User: What catches my eye on this target, the Mor transcription activator domain-containing protein from Lachnospiraceae, is an arginine next to a phenylalanine on a helix. I have an 80-residue minibinder to start from.

Target sequence: MQSKEKAKRRYAGIYQELAEIVGDNMVRKIYERFHGMEVSMPSRLYTIEYVIERAMKENPSEWKAIARKYGYNEKYLKRLILEKIENQCQDTKKCKNEMK
Starting binder sequence: GISMKLRFGGNLEMEFSRSEDLIRVVLRLFAPPEDQRDARLDLLDLAEELVEDMDAEIEMEVHEYPDSVVIEIYIYLPPQ

The predicted pose of the binder on its target:
């Protein structure tokens, strides 16, 4: 059942993914206006927030590979991860100071 | 929801996203301030063409920025 539905692709390439978002009518209009034009995809699939959370589940030695895999600058990702860890530590200290 | 952002040529960017029965299309046309009146007209023409003949409620918002004109299109599909 699922494989039959996945095997039925009406549109070529990116047009199929676009049609799943905006529908057949709009994807045909985009094709009619822009076919043959160079189109660029964003270089980053995932948000920086998602990548930070993914990296925090791993050993810091993996952060360089993770940044490279997801298309982020290694120093930038490291800085943001450390900032999130610092903010979480400050929040925990604030919570303990206010308990009871 | 899923989303996709595409750059068409050098100065047109489109972002497409969907959440259940709401389709959101954001059109951005990069243009300096002196060209933005024409850019706005071109972008409105594109927006109207994209939503033409859709069986849906359509809302559009136009925004002008120092480097671009943006049209946000909200398409409310009938429940299914």
């Amino acid at each position: 059942m699922q494989s039959k539905e996945k095997a039925k692709r009406r549109y070529a390439g990116i047009y199929q993914e676009l049609a799943e978002i905006v529908g057949d009518n709009m994807v045909r209009k985009i094709y009619e206006r822009f076919h043959g034009m160079e189109v660029s995809m964003p270089s980053r699939l995932y948000t920086i927030e998602y990548v930070i959370e993914r990296a925090m589940k791993e050993n810091p030695s993996e952060w360089k590979a993770i940044a490279r895999k997801y298309g982020y600058n290694e120093k930038y990702l490291k800085r943001l991860i450390l900032e999130k860890i610092e903010n979480q530590c400050q929040d925990t200290k604030k919570c303990k100071n206010e308990m009871k | 929801g899923i989303s996709m952002k595409l750059r068409f040529g050098g100065n047109l960017e489109m972002e497409f996203s969907r959440s259940e029965d709401l389709i959101r299309v954001v059109l951005r046309l990069f243009a300096p301030p002196e060209d933005q009146r024409d850019a706005r007209l071109d972008l409105l023409d594109l927006a109207e063409e994209l939503v033409e003949d859709m069986d849906a409620e359509i809302e559009m918002e136009v925004h002008e920025y120092p480097d671009s004109v943006v049209i946000e299109i909200y398409i409310y599909l009938p429940p299914q």

How does the binder meet that arginine?

Advisor: That is Arg33, beside Phe34. The binder's helix offers it salt bridges from Asp45 and Glu49, while Leu46 lies against both target residues. Elsewhere the binder's strands lay Met4, Leu6, Phe8 and Phe16 over an oily surface that includes the target's Ile14, Leu18, Ile21 and Ile30. Nothing here is measured at a bench: the structures are computed, and each effect is called from how a structure prediction model scores the interface.

User: Take M4W/V51K/D53Q. Met4, on the first strand, touches the target's Ile14, Glu17, Leu18 and Ile21. Val51 and Asp53, at the end of the helix and just after it, only graze the target near Lys29. Does this mutant retain less affinity than the template?

Advisor: Yes, it is predicted to retain less, so the template stays. The model gives no reliable placement for the mutant, so its new contacts can't be read. Bulky tryptophan may fit poorly where methionine sat, but three mutations came together and the blame can't be divided.

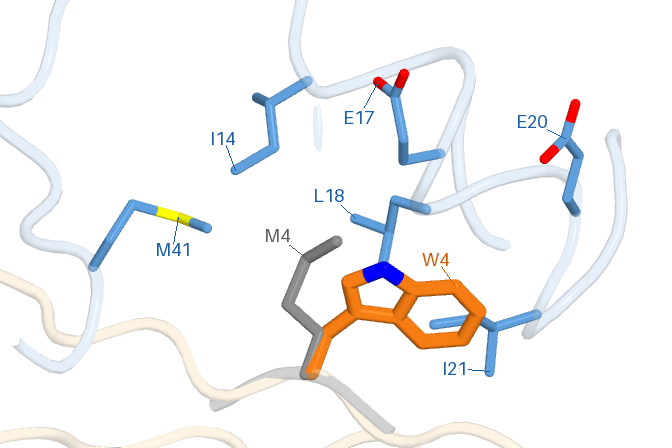
M4W, with the old side chain gray, the new one orange and target residues including Ile14, Glu17, Leu18 and Ile21 blue. Each close-up shows one of several predicted models, with close polar atoms joined by dashes; some don't hold up in repeat predictions, and the text doesn't count them.

User: Next is R28F, on the third strand. Arg28 has no lasting contact with the target. Might this mutant be expected to bind more poorly?

Advisor: No; it is predicted to bind better, and it becomes the template. Phe28 now rests on the target's Arg44 and Tyr76. The likely reason is that a flat aromatic ring finds partners there that the arginine did not. The binder's Lys5 also gains hydrogen bonds to the backbone of the target's Arg44 and Tyr46.

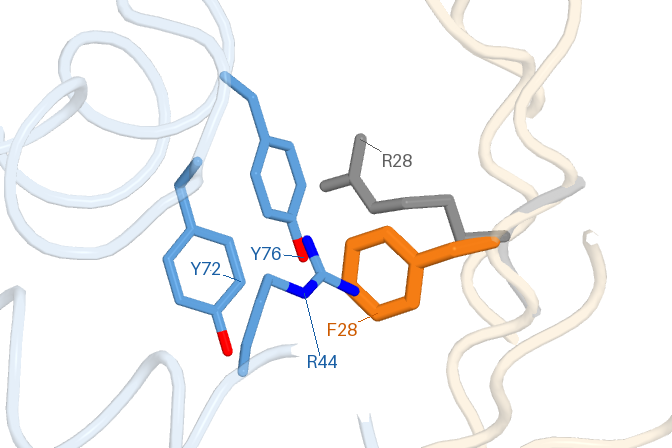
R28F beside the target's Arg44, Tyr72 and Tyr76.

User: Now I2L/H63Y/Y65F. Ile2 covers the target's Ile21. On the fourth strand, His63 lies on Arg79, and Tyr65 touches Asn73, Lys75 and Tyr76 while hydrogen bonding to Arg79. Is the mutant a stronger binder than the template?

Advisor: No, it is predicted to be about equivalent, and the template stays. Leu2 reaches the target's Glu20 as well as Ile21, and Tyr63 adds Tyr76. Phe65 keeps its packing but, lacking a hydroxyl, loses the hydrogen bond to Arg79. These gains and losses may simply offset each other.

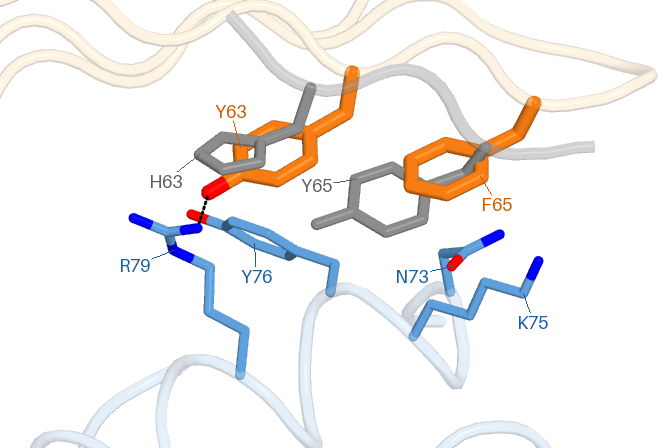
Y65F and H63Y beside the target's Asn73, Lys75, Tyr76 and Arg79.

User: What about E48R/H63Y? Glu48, on the binder's helix, has no steady target contact; His63 again lies on the target's Arg79. Does this mutant retain less affinity than the template?

Advisor: No, it is predicted to retain about the same, so the template is unchanged. Arg48 still finds no steady partner, while Tyr63 keeps its packing on Arg79 and adds a hydrogen bond. Against that, the binder's Glu49 loses its salt bridge with the target's Arg33, perhaps because a positive charge now sits next to it.

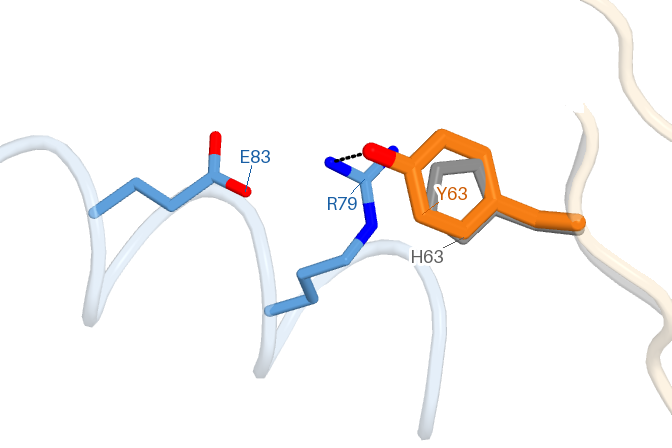
H63Y beside the target's Arg79 and Glu83.

User: Consider M54E/Y65F. Met54, in the loop after the helix, only brushes the target's Val22, Asn25 and Met26. Tyr65 makes the contacts described before. Might this mutant be expected to bind more poorly?

Advisor: No; binding is predicted to be similar, and the template stays. Glu54 brushes the same three residues. Phe65 shifts its packing to the target's Tyr76, Arg79 and Leu80, again without the hydrogen bond. With both mutations present, a benefit from one could be hiding a cost from the other.

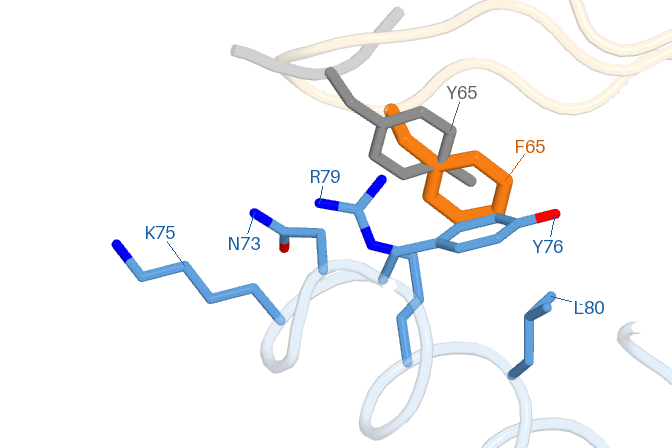
Y65F beside the target's Asn73, Lys75, Tyr76, Arg79 and Leu80.

User: Then L12I/L50I. Leu12, on the second strand, covers the target's Phe34; Leu50, on the helix, covers Met26. Is this mutant a stronger binder than the template?

Advisor: No, it is predicted to be weaker, and the template stays. The modelled pose is too uncertain to show new contacts. Isoleucine is just as oily as leucine, so the difference in shape is the likelier issue, though at which position is unknown.

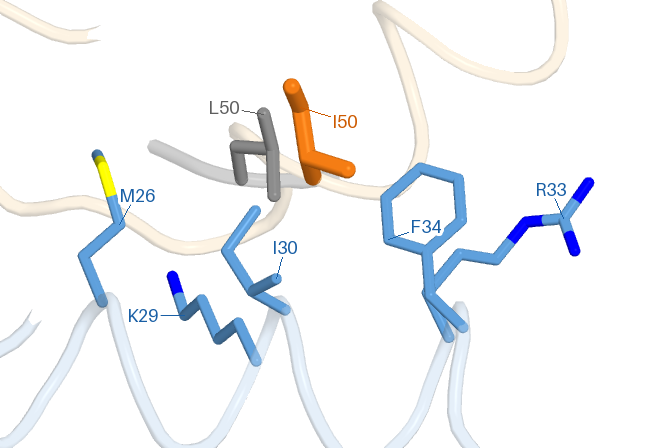
L50I beside target residues including Met26, Lys29, Ile30 and Phe34.

User: Here is a single mutation, E13R. Glu13, on the second strand, hydrogen bonds to the target's Ser43, both side chain and backbone, and forms a salt bridge with Arg44. Does the mutant retain less affinity than the template?

Advisor: Yes, it is predicted to retain less, and the template stays. No trustworthy pose comes back, but the charge offers a plausible reason: arginine would replace an attraction to the target's Arg44 with a repulsion.

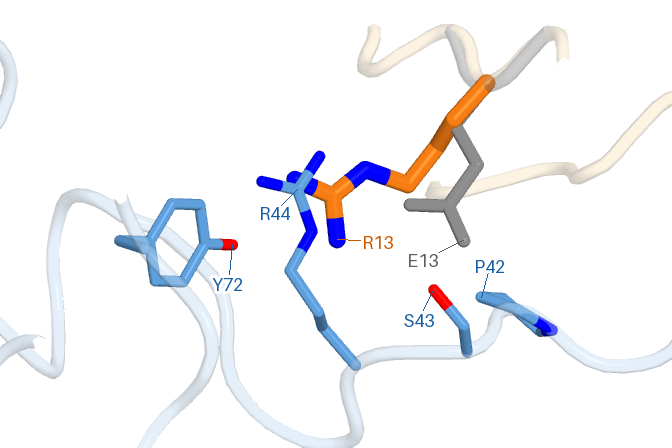
E13R beside the target's Pro42, Ser43, Arg44 and Tyr72.

User: R7Y/E13Y/F16V changes three strand residues. Arg7 pairs backbone to backbone with the target's Ser40, and its side chain hydrogen bonds to Ser43. Glu13 holds Ser43 and Arg44, and Phe16 covers Leu18, Val22 and Ile30. Might this mutant be expected to bind more poorly?

Advisor: Yes, much poorer binding is predicted, so the template stays. The pose is not dependable enough to read contacts from. Tyrosine lacks the charge that Glu13 offers Arg44, and valine is much smaller than phenylalanine. Either change could hurt, but the trio can't be separated.

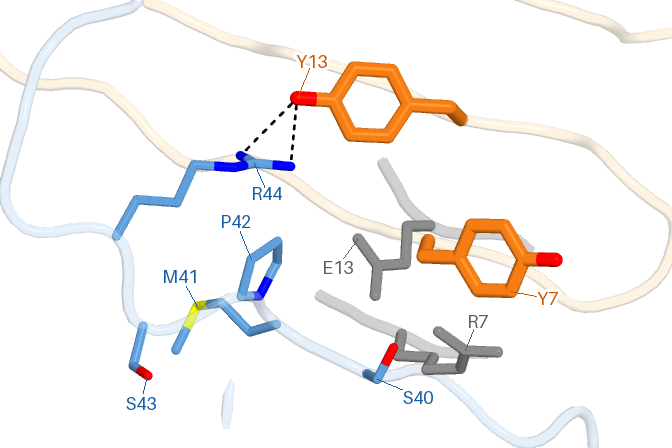
R7Y and E13Y beside the target's Ser40, Met41, Pro42, Ser43 and Arg44.

User: Next, L6F/R7Y. Leu6 covers the target's Ile14 and Val39, and Arg7 makes its usual contacts with Ser40 and Ser43. Is this mutant a stronger binder than the template?

Advisor: No, it is predicted to be weaker, and the template stays. Again the model settles on no clear pose. Two larger rings side by side may crowd the first strand, but neither mutation is tested alone.

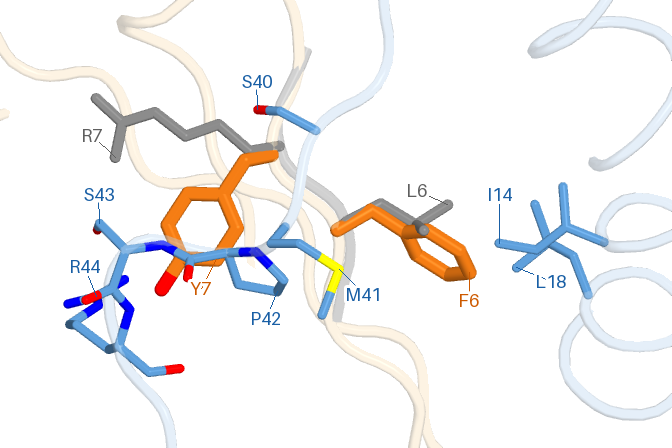
R7Y and L6F beside target residues including Ile14, Leu18, Ser40 and Ser43.

User: R7A/E15I shrinks Arg7 instead. Its partners are still the target's Ser40 and Ser43. Glu15, on the second strand, hydrogen bonds to Tyr72 but sits near the like-charged Glu49. Does this mutant retain less affinity than the template?

Advisor: Yes, it is predicted to retain less; the template stays. No new contacts can be read with confidence. Alanine and isoleucine can't make the side-chain hydrogen bonds that Arg7 and Glu15 made, which may matter, though their shares are unknown.

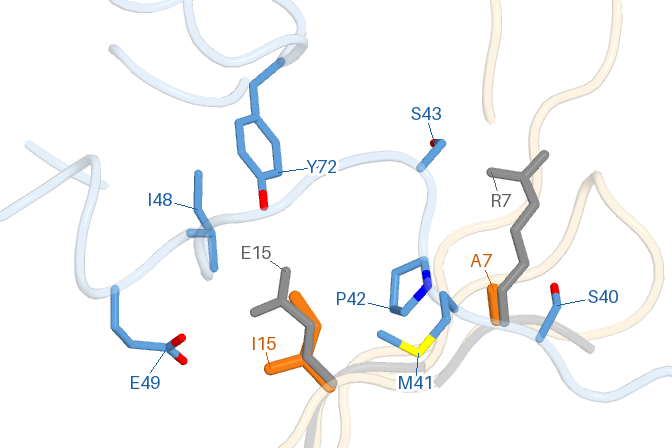
R7A and E15I beside target residues including Ser40, Ser43, Glu49 and Tyr72.

User: Now K5A/R24E. Lys5 lies on the target's Pro42 and hydrogen bonds to Tyr72 and to the backbone of Arg44 and Tyr46, yet its charge sits close to Arg44's. Arg24, on the third strand, has a salt bridge with Glu49. Might this mutant be expected to bind more poorly?

Advisor: No; it is predicted to bind better, and it becomes the template. Ala5 keeps only the contact with Pro42, and Glu24 now sits near the like-charged Glu49. Relief of the repulsion between Lys5 and the target's Arg44 may help, but the contacts explain the gain only in part, and the two mutations are not separated.

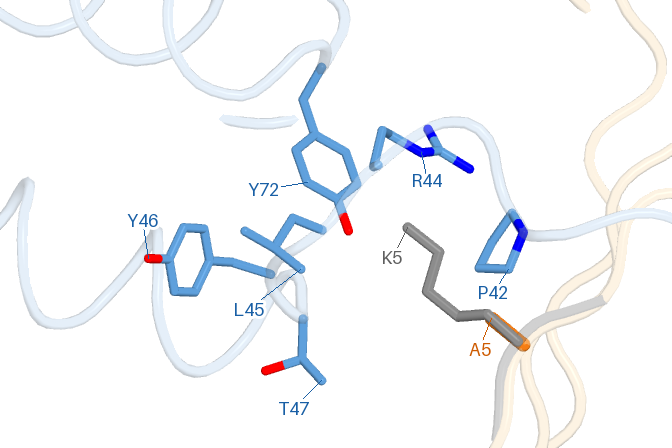
K5A beside target residues including Pro42, Arg44, Tyr46 and Tyr72.

User: On that template, I2L/R7S/D67N. Ile2 covers the target's Ile21, Arg7 now has only its backbone pairing with Ser40, and Asp67, in a loop, hydrogen bonds to Asn73. Is this mutant a stronger binder than the template?

Advisor: No, it is predicted to be weaker, and the template stays. Leu2 touches the target's Glu20 and Ile21, and Ser7 keeps the backbone pairing. Asn67 loses its partner, and the binder's Glu52 gives up a salt bridge with Lys29. Those lost polar contacts may contribute, but no single mutation can be blamed.

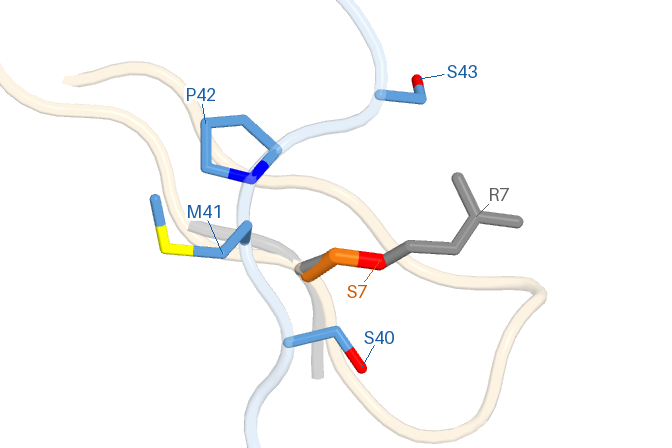
R7S beside the target's Ser40, Met41, Pro42 and Ser43.

User: L12F/R18F puts two rings on the second strand. Leu12 covers the target's Phe34, and Arg18 lies on Ile21. Does this mutant retain less affinity than the template?

Advisor: Yes, it is predicted to retain far less, so the template stays. The model can't place it reliably. Phenylalanine is bulkier than leucine and lacks arginine's charge, so either site may suffer; the pair doesn't say which.

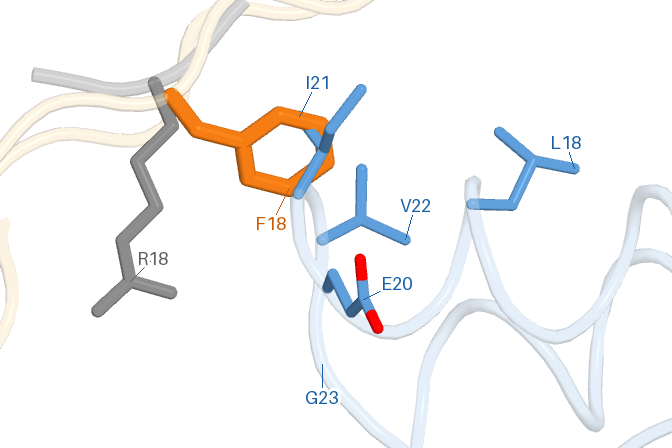
R18F beside target residues including Leu18, Glu20, Ile21 and Val22.

User: Here is M54E on its own. Met54 still only brushes the target's Val22, Asn25 and Met26. Might this mutant be expected to bind more poorly?

Advisor: No; it is predicted to bind better, and it becomes the template. Glu54 itself brushes the same residues, so its own contacts don't explain the gain. Nearby, the binder's Glu52 now lies against Lys29 and Asp53 against Asn25. One possible reason is that a charged side chain suits this loop better than an oily one.

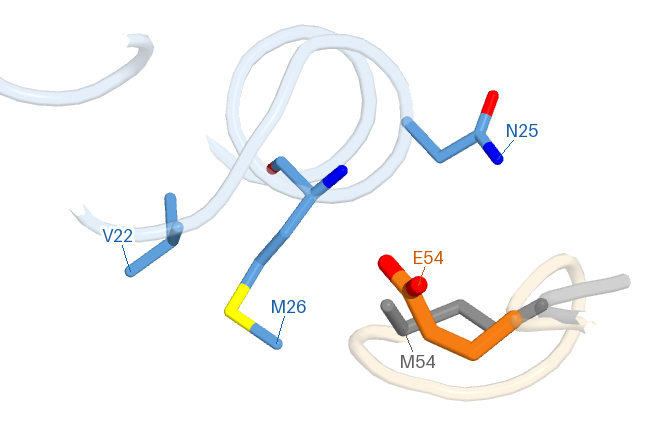
M54E beside the target's Val22, Asn25 and Met26.

User: Back to the first strand with M4R. Met4 touches the target's Glu17, Leu18 and Ile21. Is this mutant a stronger binder than the template?

Advisor: No, it is predicted to be weaker, and the template stays. Arg4 does form a salt bridge with Glu17 and touches Ile14 and Leu18, but contact with Ile21 is gone. The new charge pair probably doesn't repay placing a charge among oily neighbours.

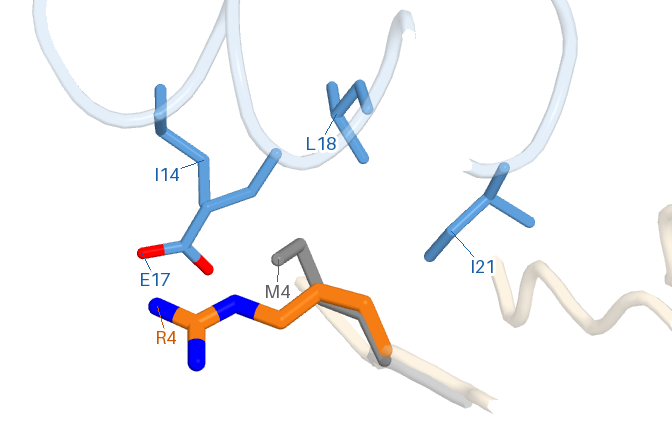
M4R beside the target's Ile14, Glu17, Leu18 and Ile21.

User: L46D/M60I/I75H returns to Arg33. Leu46 lies on the target's Arg33 and Phe34, Met60 touches nothing steadily, and Ile75 grazes Met26. Does this mutant retain less affinity than the template?

Advisor: No, it is predicted to hold more, and it becomes the template. Asp46 gives up Phe34 but forms a salt bridge with Arg33, while Glu49 loses its own. Ile60 and His75 have no steady target contact. The opposite charge facing Arg33 is a reasonable explanation, though the three mutations arrive together.

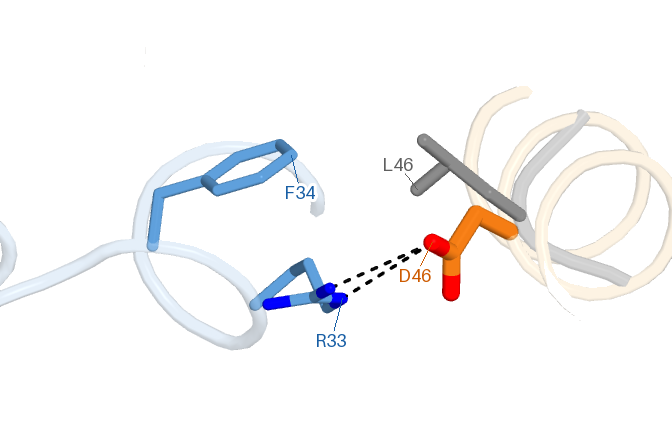
L46D beside the target's Arg33 and Phe34.

User: F16M trims the second strand's ring. Phe16 covers the target's Leu18, Val22 and Ile30. Might this mutant be expected to bind more poorly?

Advisor: Yes, poorer binding is predicted, and the template stays. Met16 still reaches Leu18 and Val22 but not Ile30, so the simplest reading is that methionine fills less of this oily pocket. The binder's Asp53 also loses its salt bridge with the target's Lys29.

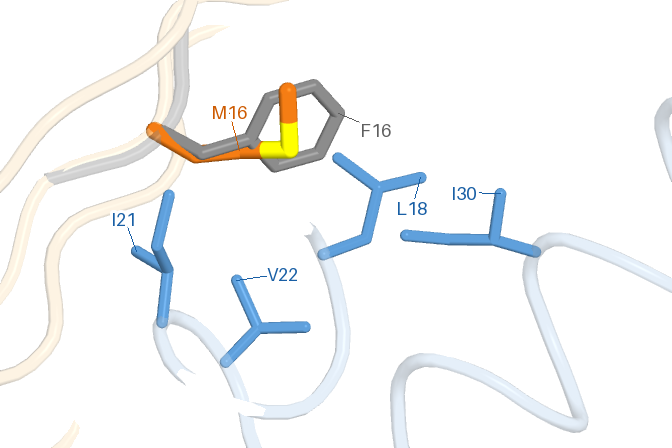
F16M beside the target's Leu18, Ile21, Val22 and Ile30.

User: Try I2V/R18Y/Y65I. Ile2 covers the target's Ile21, Arg18 lies on Ile21 and hydrogen bonds to its backbone, and Tyr65 holds Asn73, Lys75, Tyr76 and Arg79. Is this mutant a stronger binder than the template?

Advisor: No, it is predicted to be far weaker, and the template stays. No firm pose emerges. Isoleucine has neither Tyr65's ring nor its hydroxyl, and tyrosine lacks Arg18's charge, but the three effects remain tangled.

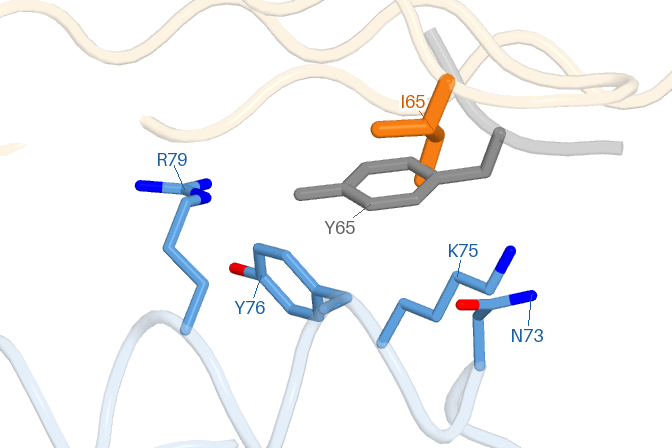
Y65I beside the target's Asn73, Lys75, Tyr76 and Arg79.

User: And S17W? Ser17, on the second strand, barely meets the target's Ile21. Does this mutant retain less affinity than the template?

Advisor: Yes, it is predicted to retain far less, so the template stays. Trp17 gains no steady target contact, and the binder's Glu15 and Asp67 lose their links to Arg44 and Asn73. Such a large side chain may disturb its surroundings without earning anything in return.

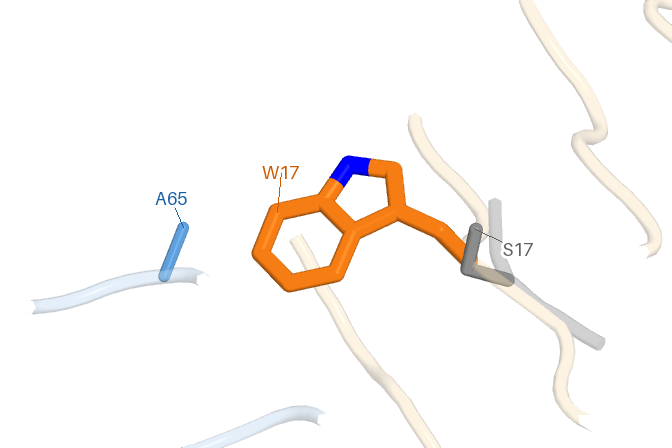
S17W beside the target's Ala65.

User: So which design comes out on top?

Advisor: The one carrying R28F, K5A/R24E, M54E and L46D/M60I/I75H, predicted to be a far stronger binder than the start.

Final binder sequence: GISMALRFGGNLEMEFSRSEDLIEVVLFLFAPPEDQRDARLDLLDDAEELVEDEDAEIEIEVHEYPDSVVIEIYHYLPPQ

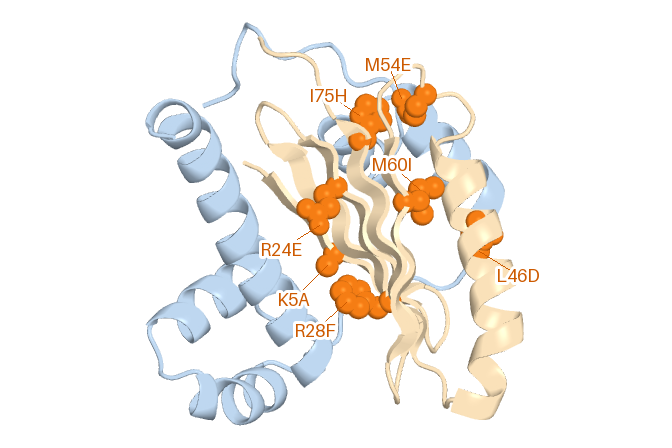
The whole final complex, with the target pale blue, the binder pale orange and the side chains that differ from the start as orange spheres.

User: What does this target want from a binder?

Advisor: The predictions favor an oily core with charges matched around it. Positions 4 and 16 carry that core: methionine at 4 and phenylalanine at 16 suit the target's Leu18 and its neighbours, and M4R and F16M each lose ground alone. Keep leucine at 6, 12 and 50 too, though those replacements were only tested in company.

Around the core, put acids opposite the target's basic residues. Glu13 faces Arg44, and reversing its charge hurts on its own. Asp46 facing Arg33 looks favorable, but it came with two other mutations. An aromatic at 28 helps by itself, against Arg44 and Tyr76. Glutamate at 54 also helps alone on the later template, for reasons the contacts leave unclear.

Some positions are looser. Tyrosine at 63 and phenylalanine at 65 appear tolerated, whereas isoleucine at 65 appears only in a mutant that fares far worse. Arg7 is best left alone, since tyrosine, alanine and serine there all sit in weaker mutants, never by themselves. Avoid tryptophan at 17, and be wary of a lysine at 5 beside Arg44. All of this is what the model favors; whether any of these designs really binds is unknown.